Designing a minibinder against a bacterial multiphosphoryl transfer protein

The surface this binder covers is a stretch of largely nonpolar beta strands, bordered by the target's N-terminal segment, several loops and short pieces of helix. The binder lays three helices across it.

Target sequence: MFQLSVQDIHPGEKAGDKEEAIRQVAAALVQAGNVAEGYVNGMLAREQQTSTFLGNGIAIPHGTTDTRDQVLKTGVQVFQFPEGVTWGDGQVAYVAIGIAASSDEHLGLLRQLTQY

Starting binder: DDSEDEIFEFIRELIRRGPSVNPSKIRKLLEDIDDDFYEIIFAILERLLEQLREIKRELRRRRRS

Computed backbone of the complex, before any changes:
Amino acid sequence: MFQLSVQDIHPGEKAGDKEEAIRQVAAALVQAGNVAEGYVNGMLAREQQTSTFLGNGIAIPHGTTDTRDQVLKTGVQVFQFPEGVTWGDGQVAYVAIGIAASSDEHLGLLRQLTQY
Amino acid sequence: DDSEDEIFEFIRELIRRGPSVNPSKIRKLLEDIDDDFYEIIFAILERLLEQLREIKRELRRRRRS
Repeated sequence: MFQLSVQDIHPGEKAGDKEEAIRQVAAALVQAGNVAEGYVNGMLAREQQTSTFLGNGIAIPHGTTDTRDQVLKTGVQVFQFPEGVTWGDGQVAYVAIGIAASSDEHLGLLRQLTQY
Repeated sequence: DDSEDEIFEFIRELIRRGPSVNPSKIRKLLEDIDDDFYEIIFAILERLLEQLREIKRELRRRRRS
């Protein structure tokens, strides 16, 4: 699956709005080798379909299903925004968990579930 | 160092708050848009919580030494 390190955890970050926050998370995913640079466009598009806000101050920005082949290795980047980031509809995120899951892991799981 | 202390405190707070998110709300959010990808996202979130606990234990050990 993946292994988390302290380099994947980003306390004390700041973002002026949701788009800026998503771009910071995407940049960390690129830097860690999880995704290609274009994955951020999938993340922004996914967020526009419906918000990835889970509640309790936590959002899980991730890309659309048609951009998952831009995921190079499965991983996460965890961001803390102590001052909060407006995540739409009066919701404020203090944590954004950027999620990248590779197409090969997804296809392997589908084959197990839908074999023959 | 000071950055490791900040990470430790953030992880402590995240572990406290994360499990209280309603699982039905998570499924509803993901299932309609992400199709069958939501099961992989769930698995990643469960792994993340496990990994956060591991890093927290390691950082706590360093603070005591």

No laboratory measurement is involved: every structure and outcome here is a computed prediction. Substitutions are always in the binder, and each mutant is built from and compared with the working design, the best one so far.

Is L14A+I26T+F37M+L48F predicted to improve on the starting binder?

Result: No, it is a large step backward. The binder's Ala14 trades the target's Val95 for Asn56 and Ile58, Thr26 only grazes the target's Leu54, and Met37 leaves the target's Ala101. Phe48 keeps the old leucine's partners, the target's Leu4, Val78 and Ile97, and adds Val76. Thinner nonpolar packing may be the cost, though the four changes cannot be separated.

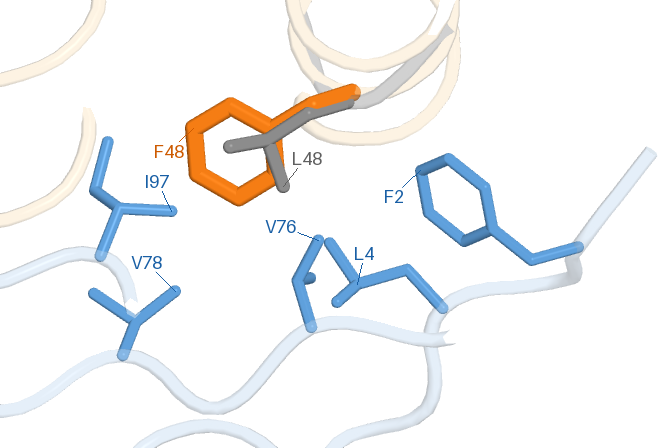
L48F among the target's Leu4, Val76, Val78 and Ile97, with the old side chain gray, the new one orange and target residues blue. The close-ups each come from a single predicted structure, whose polar contacts are dashed; the description keeps to bonds found in a majority of the models.

What is the predicted binding outcome of E6W+F10N+I11S+R47W?

Result: A large reduction, with no reliable placement of the binder. Its Phe10 normally spans the target's Ile9, Pro11, Val78, Phe79, Gln80 and Val95, with Glu6 and Ile11 at the edge of that patch. Small polar residues at 10 and 11 probably cover it poorly. The arginine replaced at 47, on helix 3, hydrogen-bonds to the backbone of the target's Phe2.

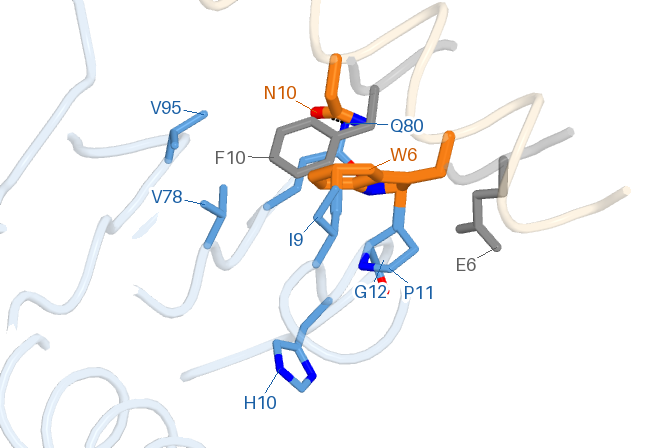
F10N and E6W near the target's Ile9, Pro11, Val78, Gln80 and Val95.

Is the target expected to be bound less tightly after V21Y+L48I?

Result: Yes, far less tightly, and the binder's position becomes uncertain. Its loop residue Val21 ordinarily touches the target's Leu54, while its Leu48 rests on the target's strands. Tyrosine may be too bulky, or isoleucine's branching near the backbone may fit badly.

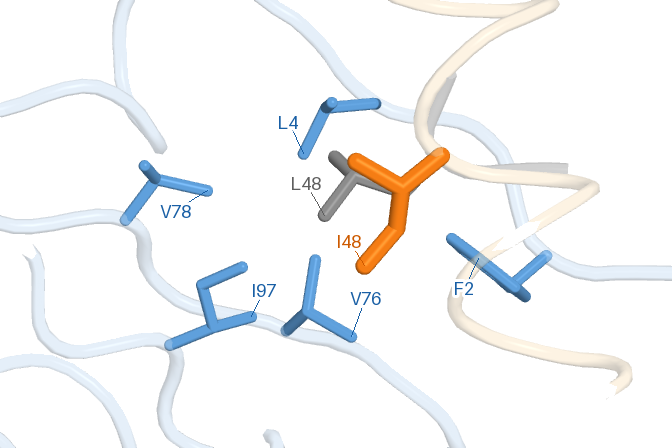
L48I beside the target's Leu4, Val78 and Ile97.

How does predicted affinity change with I33Q+F37Q+R47M+L48R?

Result: It falls sharply, and no dependable complex emerges. Glutamines replace the binder's Ile33, which lies against the target's Arg46, Gln49 and Thr50, and its Phe37, which meets the target's Ala101. Methionine cannot make arginine's side-chain hydrogen bonds, and Arg48 brings charge to a nonpolar site, a likely penalty.

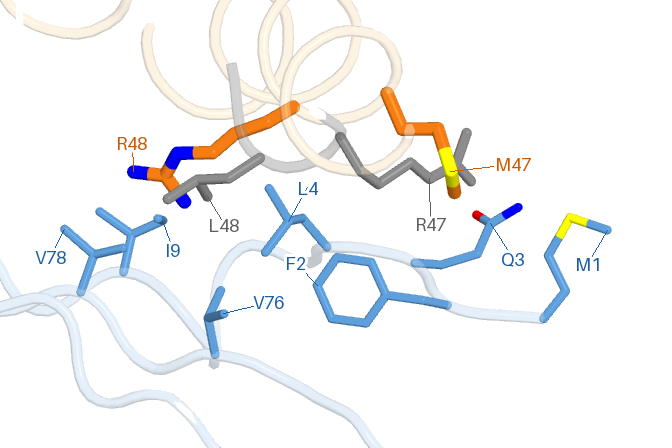
L48R and R47M near the target's Met1, Phe2, Leu4 and Val78.

With I7A+R17Y+F37E+L45R in the binder, would the modelled complex be more or less stable?

Result: Much less stable, with no convincing arrangement of the two chains. In the working design, binder residues Ile7, Phe37 and Leu45 cover the target's Ile9 and Pro11, Ala101, and Ile99 respectively, and Arg17 bonds through its backbone to the target's Asn56. Shrinking one nonpolar side chain and putting charges in place of two others plausibly undermines that coverage.

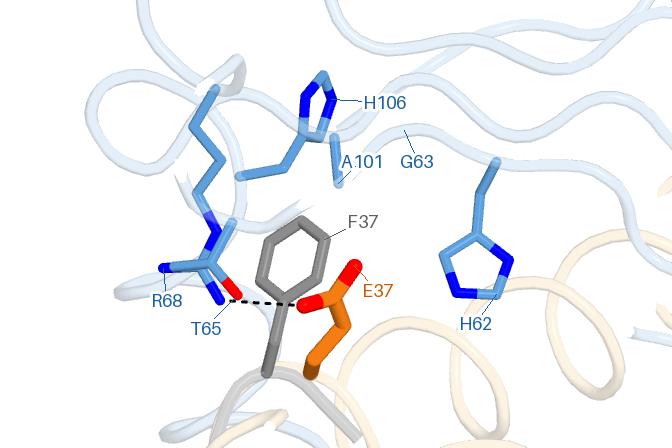
F37E amid the target's His62, Thr65, Arg68 and Ala101.

Going by the prediction, should D32G+F37L be avoided?

Result: No, it boosts predicted binding. Binder position 32, in a loop, has no lasting target contact as either residue, while Leu37 leans on the target's Arg68 where phenylalanine met Ala101. The binder's Ile40 now reaches that alanine, and its Leu29 and Leu45 reach the target's Ile60. A smaller residue at 37 or a more flexible loop may let the helices settle closer. Both substitutions enter the working design.

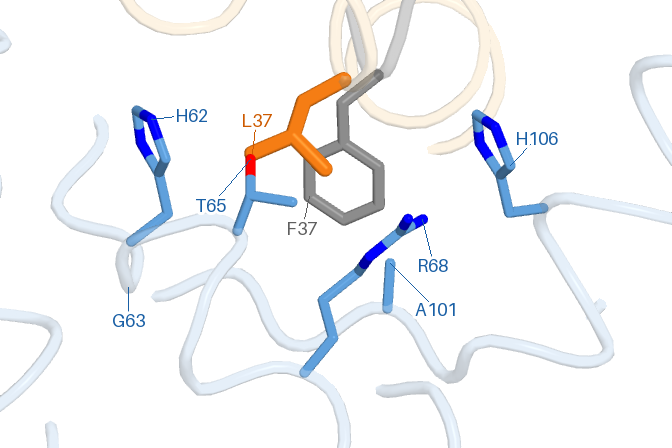
F37L near the target's His62, Arg68 and Ala101.

Is L29A+L37I+I40Y+R47S a predicted improvement over the new working design?

Result: No, it is a step backward. The binder's Tyr40 keeps the isoleucine's contacts and adds hydrogen bonds to the target's Thr74 and Glu105, and Ile37 still meets the target's Arg68. However, Ala29 no longer reaches the target's Ile60, and Ser47 loses both the target's Met1 and the bond to its Phe2 backbone. The new bonds apparently do not offset the other changes.

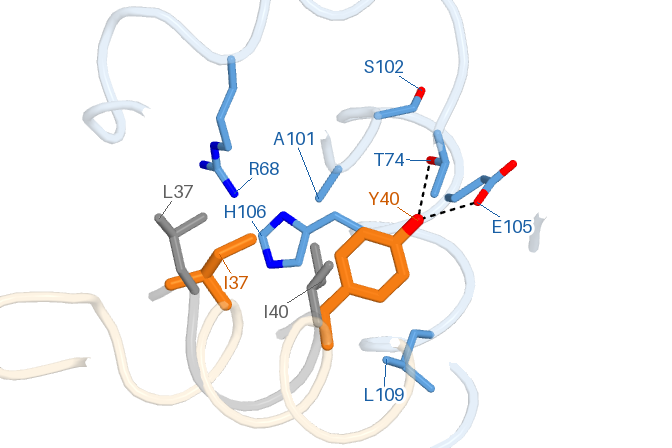
I40Y and L37I with the target's Arg68, Thr74, Glu105 and His106.

What does R17Y+L29F+I40H+I55M do to predicted binding?

Result: It reduces it. The binder's Phe29 adds the target's Phe53 but loses a backbone hydrogen bond to Arg46, and Tyr17 lets go of the target's Asn56. His40 leaves the target's Ala101, Glu105, His106 and Leu109 for Arg68, Ser102 and Leu107. These losses seem to outweigh Met55's extra contact with the target's Val6.

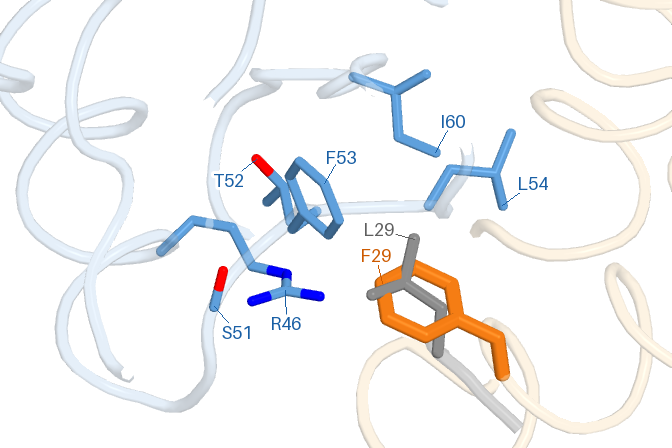
L29F by the target's Arg46, Thr52, Phe53, Leu54 and Ile60.

Would the target be held less tightly in the model after L37F+E39N+I40D+I41V?

Result: Yes, far less tightly. The binder's restored Phe37 meets the target's His62 and His106 instead of Arg68. Asp40 hydrogen-bonds to that His106 but gives up the target's Ala101, Glu105 and Leu109. Asn39 loses the target's Leu113, and the shorter Val41 only brushes the target's Ile60 and Ile99. This end of helix 3 probably needs more nonpolar bulk than remains at 40 and 41.

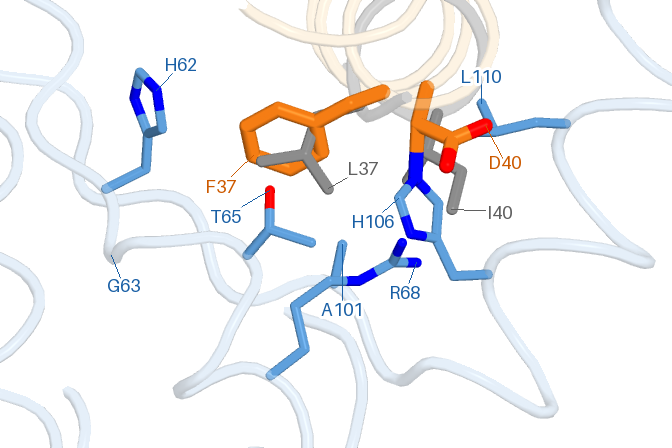
I40D and L37F near the target's His62, Arg68, His106 and Leu110.

What change in predicted affinity follows from L29V+E39L+I41L+L45Y?

Result: It drops steeply. Binder positions 29, 39 and 41 keep their partners, but Tyr45 exchanges the target's Ile60 and Ile99 for Ile97. The binder's Asp34 also loses its salt bridge to the target's Arg46. A large aromatic at 45 may shift the helix enough to disturb that loop.

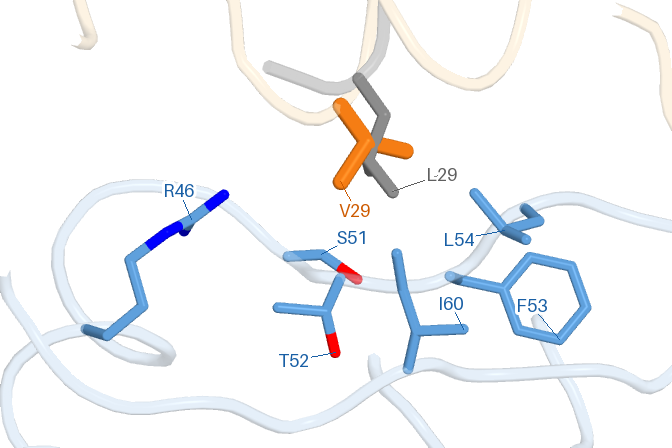
L29V next to the target's Arg46, Thr52, Leu54 and Ile60.

If F10Y+L29I+A43S+L48M went in, would the predicted complex gain or lose stability?

Result: It loses a great deal, and the binder has no trustworthy position. These modest changes alter the binder's broad contacts at Phe10 and Leu48, along with Leu29 by the target's Leu54 and Ala43 by the target's Leu109. Added hydroxyls at 10 and 43 may suit their nonpolar neighbours poorly, but no new contacts are available to confirm this.

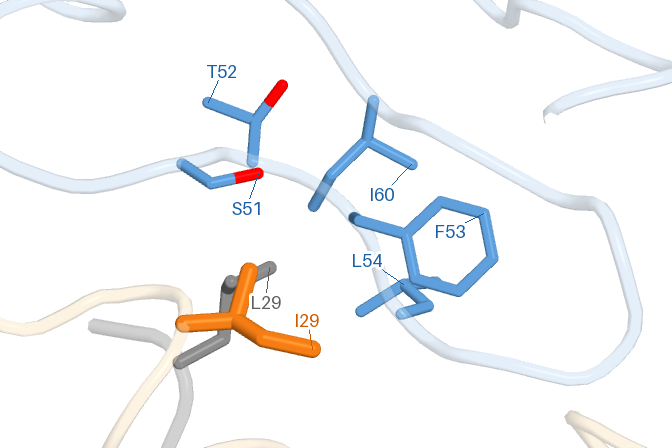
L29I alongside the target's Thr52, Leu54 and Ile60.

Do the predictions argue against I7V+L14R+L30A+L48K?

Result: Yes, predicted binding drops heavily, leaving the docking unresolved. Binder positions 7 and 30 shrink, while Arg14 and Lys48 replace leucines facing the target's Val95 and its Leu4, Val78 and Ile97. Burying two positive charges against hydrocarbon is the likeliest problem.

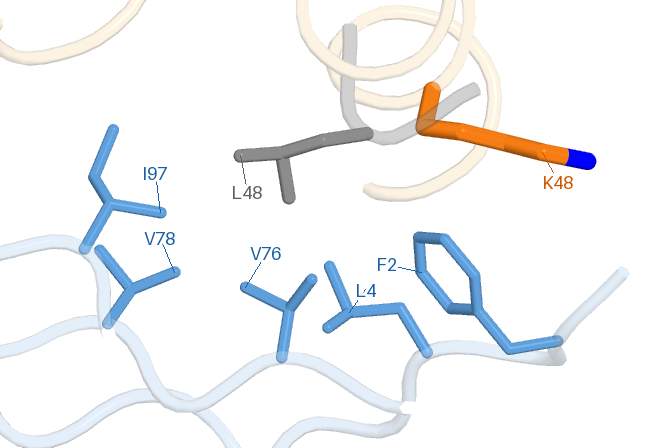
L48K, laid onto the earlier design's pose, with the target's Leu4, Val78 and Ile97.

Is D36E+I40R expected to outdo the working design?

Result: No, it is a setback. The binder's Glu36 forms a salt bridge with the target's Arg68, replacing a backbone bond to His106. Arg40, though, brings its own positive charge close to that same arginine and leaves the target's Glu105, His106 and Leu109. The binder's Asp34 also loses its bridge to the target's Arg46. Repulsion and lost packing may cancel the benefit of the new pair.

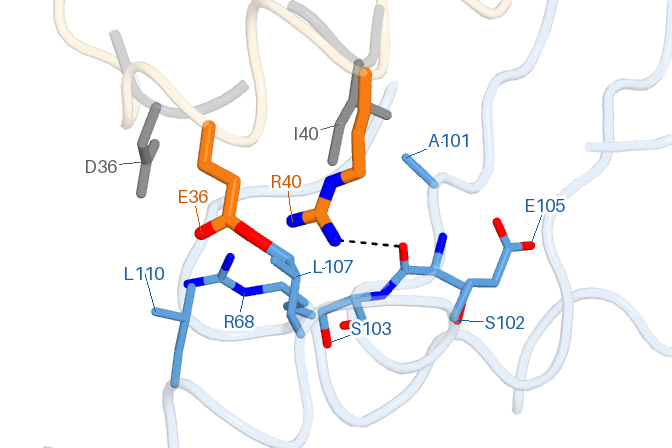
I40R and D36E around the target's Arg68, Ala101, Ser102 and Leu107.

What is the computed effect of L29I+D36N+L37K+E39A on binding?

Result: A reduction. The binder's Ile29 swaps the target's Ile60 for Phe53, Asn36 loses the target's His106, and Ala39 no longer reaches the target's Leu113. Lys37 leaves the target's Arg68 and bonds to its Gly63 backbone, while the binder's Asp34 releases the target's Arg46 salt bridge and His62. Removing two acids and adding a lysine probably suits this arginine-bearing edge badly.

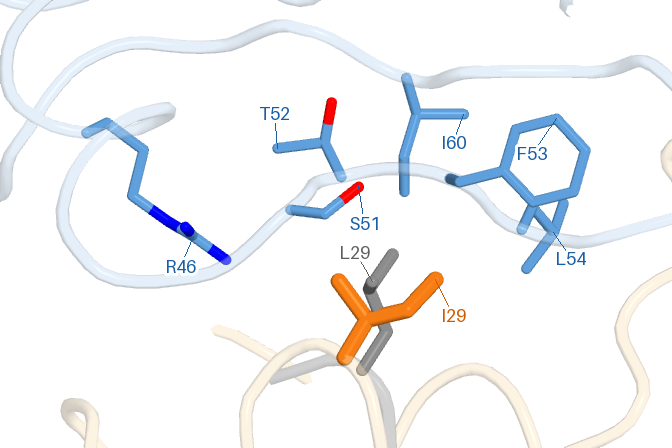
L29I close to the target's Arg46, Phe53, Leu54 and Ile60.

Is the predicted grip on the target looser after D34P+I40F?

Result: Yes, much looser. The binder's Phe40 touches the same four target residues as isoleucine did. Pro34, however, gives up the salt bridge to the target's Arg46 and the hydrogen bond to its His62, and the binder's Ile41 loses the target's Ile99. The missing carboxylate is the clearest suspect, although proline's rigidity or the larger ring could contribute.

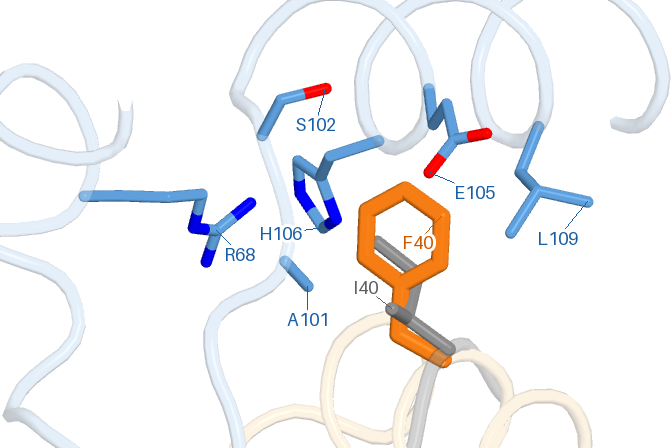
I40F against the target's Ala101, Glu105, His106 and Leu109.

Where does predicted affinity go with D34S+D36Y+I40W+I41Y?

Result: Far down. The binder's Ser34 makes no lasting contact, and Tyr36 rests on the target's His106 without the earlier hydrogen bond. Trp40 reaches the target's Met1 and Thr74 but leaves Glu105 and His106, and Tyr41 loses the target's His62. Three aromatics seem unable to replace the loop's polar links and may crowd the site.

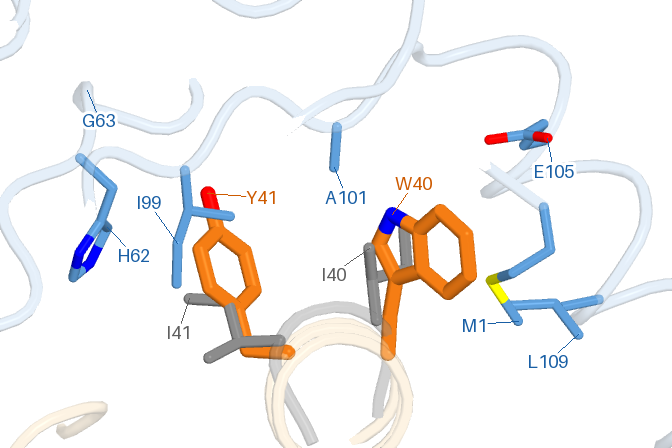
I40W and I41Y among the target's Met1, His62, Ile99, Ala101 and Leu109.

Would D2P+I11V+G18L+L29A make the computed complex more or less stable?

Result: More stable. The binder's Pro2 gains the target's Pro11, Val11 keeps the target's Ile9, and Leu18 lightly touches the target's Ile58 and Ile97, where glycine had no steady contact. The binder's Glu13 gains a hydrogen bond to the target's Gln80. Ala29 sheds its packing but keeps its backbone bond to the target's Arg46. Since L29A also appeared in a weaker mutant, better seating of helix 1 is a plausible explanation, though unproven. All four join the working design.

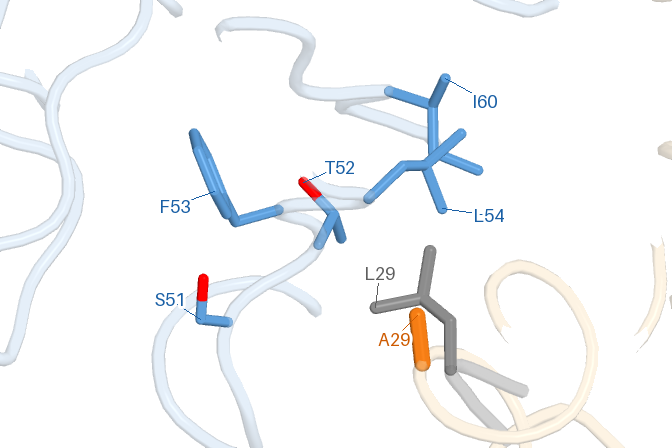
L29A opposite the target's Thr52, Leu54 and Ile60.

On predicted binding, is P2M+I7V+V21S+K25R one to avoid?

Result: Yes, it drops. The binder's Met2 still meets the target's Pro11, but Val7 loses the target's Val6, and neither Ser21 nor Arg25 holds the target's Leu54. The binder's Ser20 also loses its hydrogen bond to the target's Asn56. Smaller side chains at 7 and 21 probably loosen both ends of helix 1.

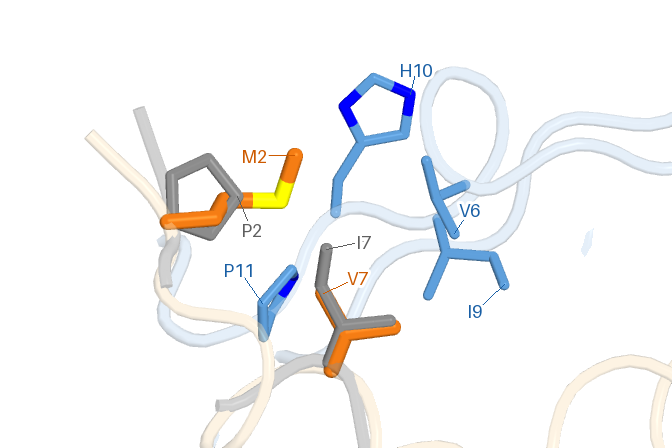
I7V and P2M by the target's Val6, Ile9 and Pro11.

The best design overall therefore carries D2P+I11V+G18L+L29A+D32G+F37L. It is predicted to bind far better than the starting binder, with a confidently modelled interface.

Final binder: DPSEDEIFEFVRELIRRLPSVNPSKIRKALEGIDDDLYEIIFAILERLLEQLREIKRELRRRRRS

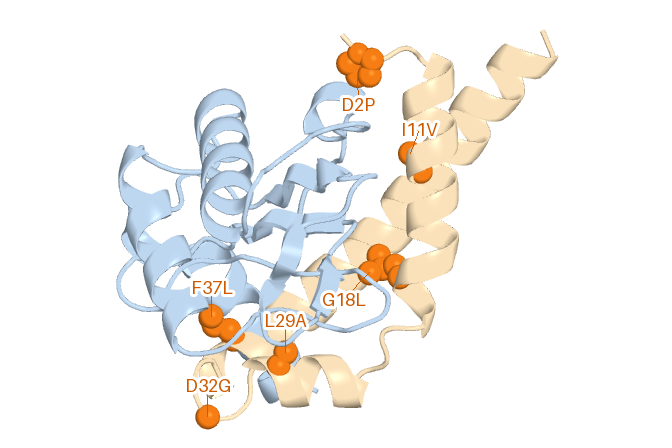
The whole final complex, with the target pale blue, the binder pale orange and side chains that differ from the start as orange spheres.

What does this target want from a binder? Substitutions always came in groups, so each preference is an inference. The predictions favor a nonpolar core: the binder's Phe10, flanked by Ile7 and Leu14, over the target's Ile9, Pro11, Val78 and Val95, and its Ile44, Leu45 and Leu48 over the target's Phe2, Leu4, Ile97 and Ile99. Every mutant that replaced Leu48 fared far worse, even with similar side chains. Medium aliphatic residues are also favored at binder positions 37, 40 and 41, and no mutant replacing Ile40 improved.

Around that core, the predictions favor the binder's Asp34 paired with the target's Arg46 and His62, its Asp36 near the target's Arg68, and its Arg47 bonding to the target's Phe2 backbone. Proline at 2, leucine at 18, alanine at 29 and glycine at 32 fit well in combination. The predictions disfavor charges facing the nonpolar strands, positive residues beside the target's Arg68, and large aromatics at binder positions 40, 41 and 45, even when they add contacts.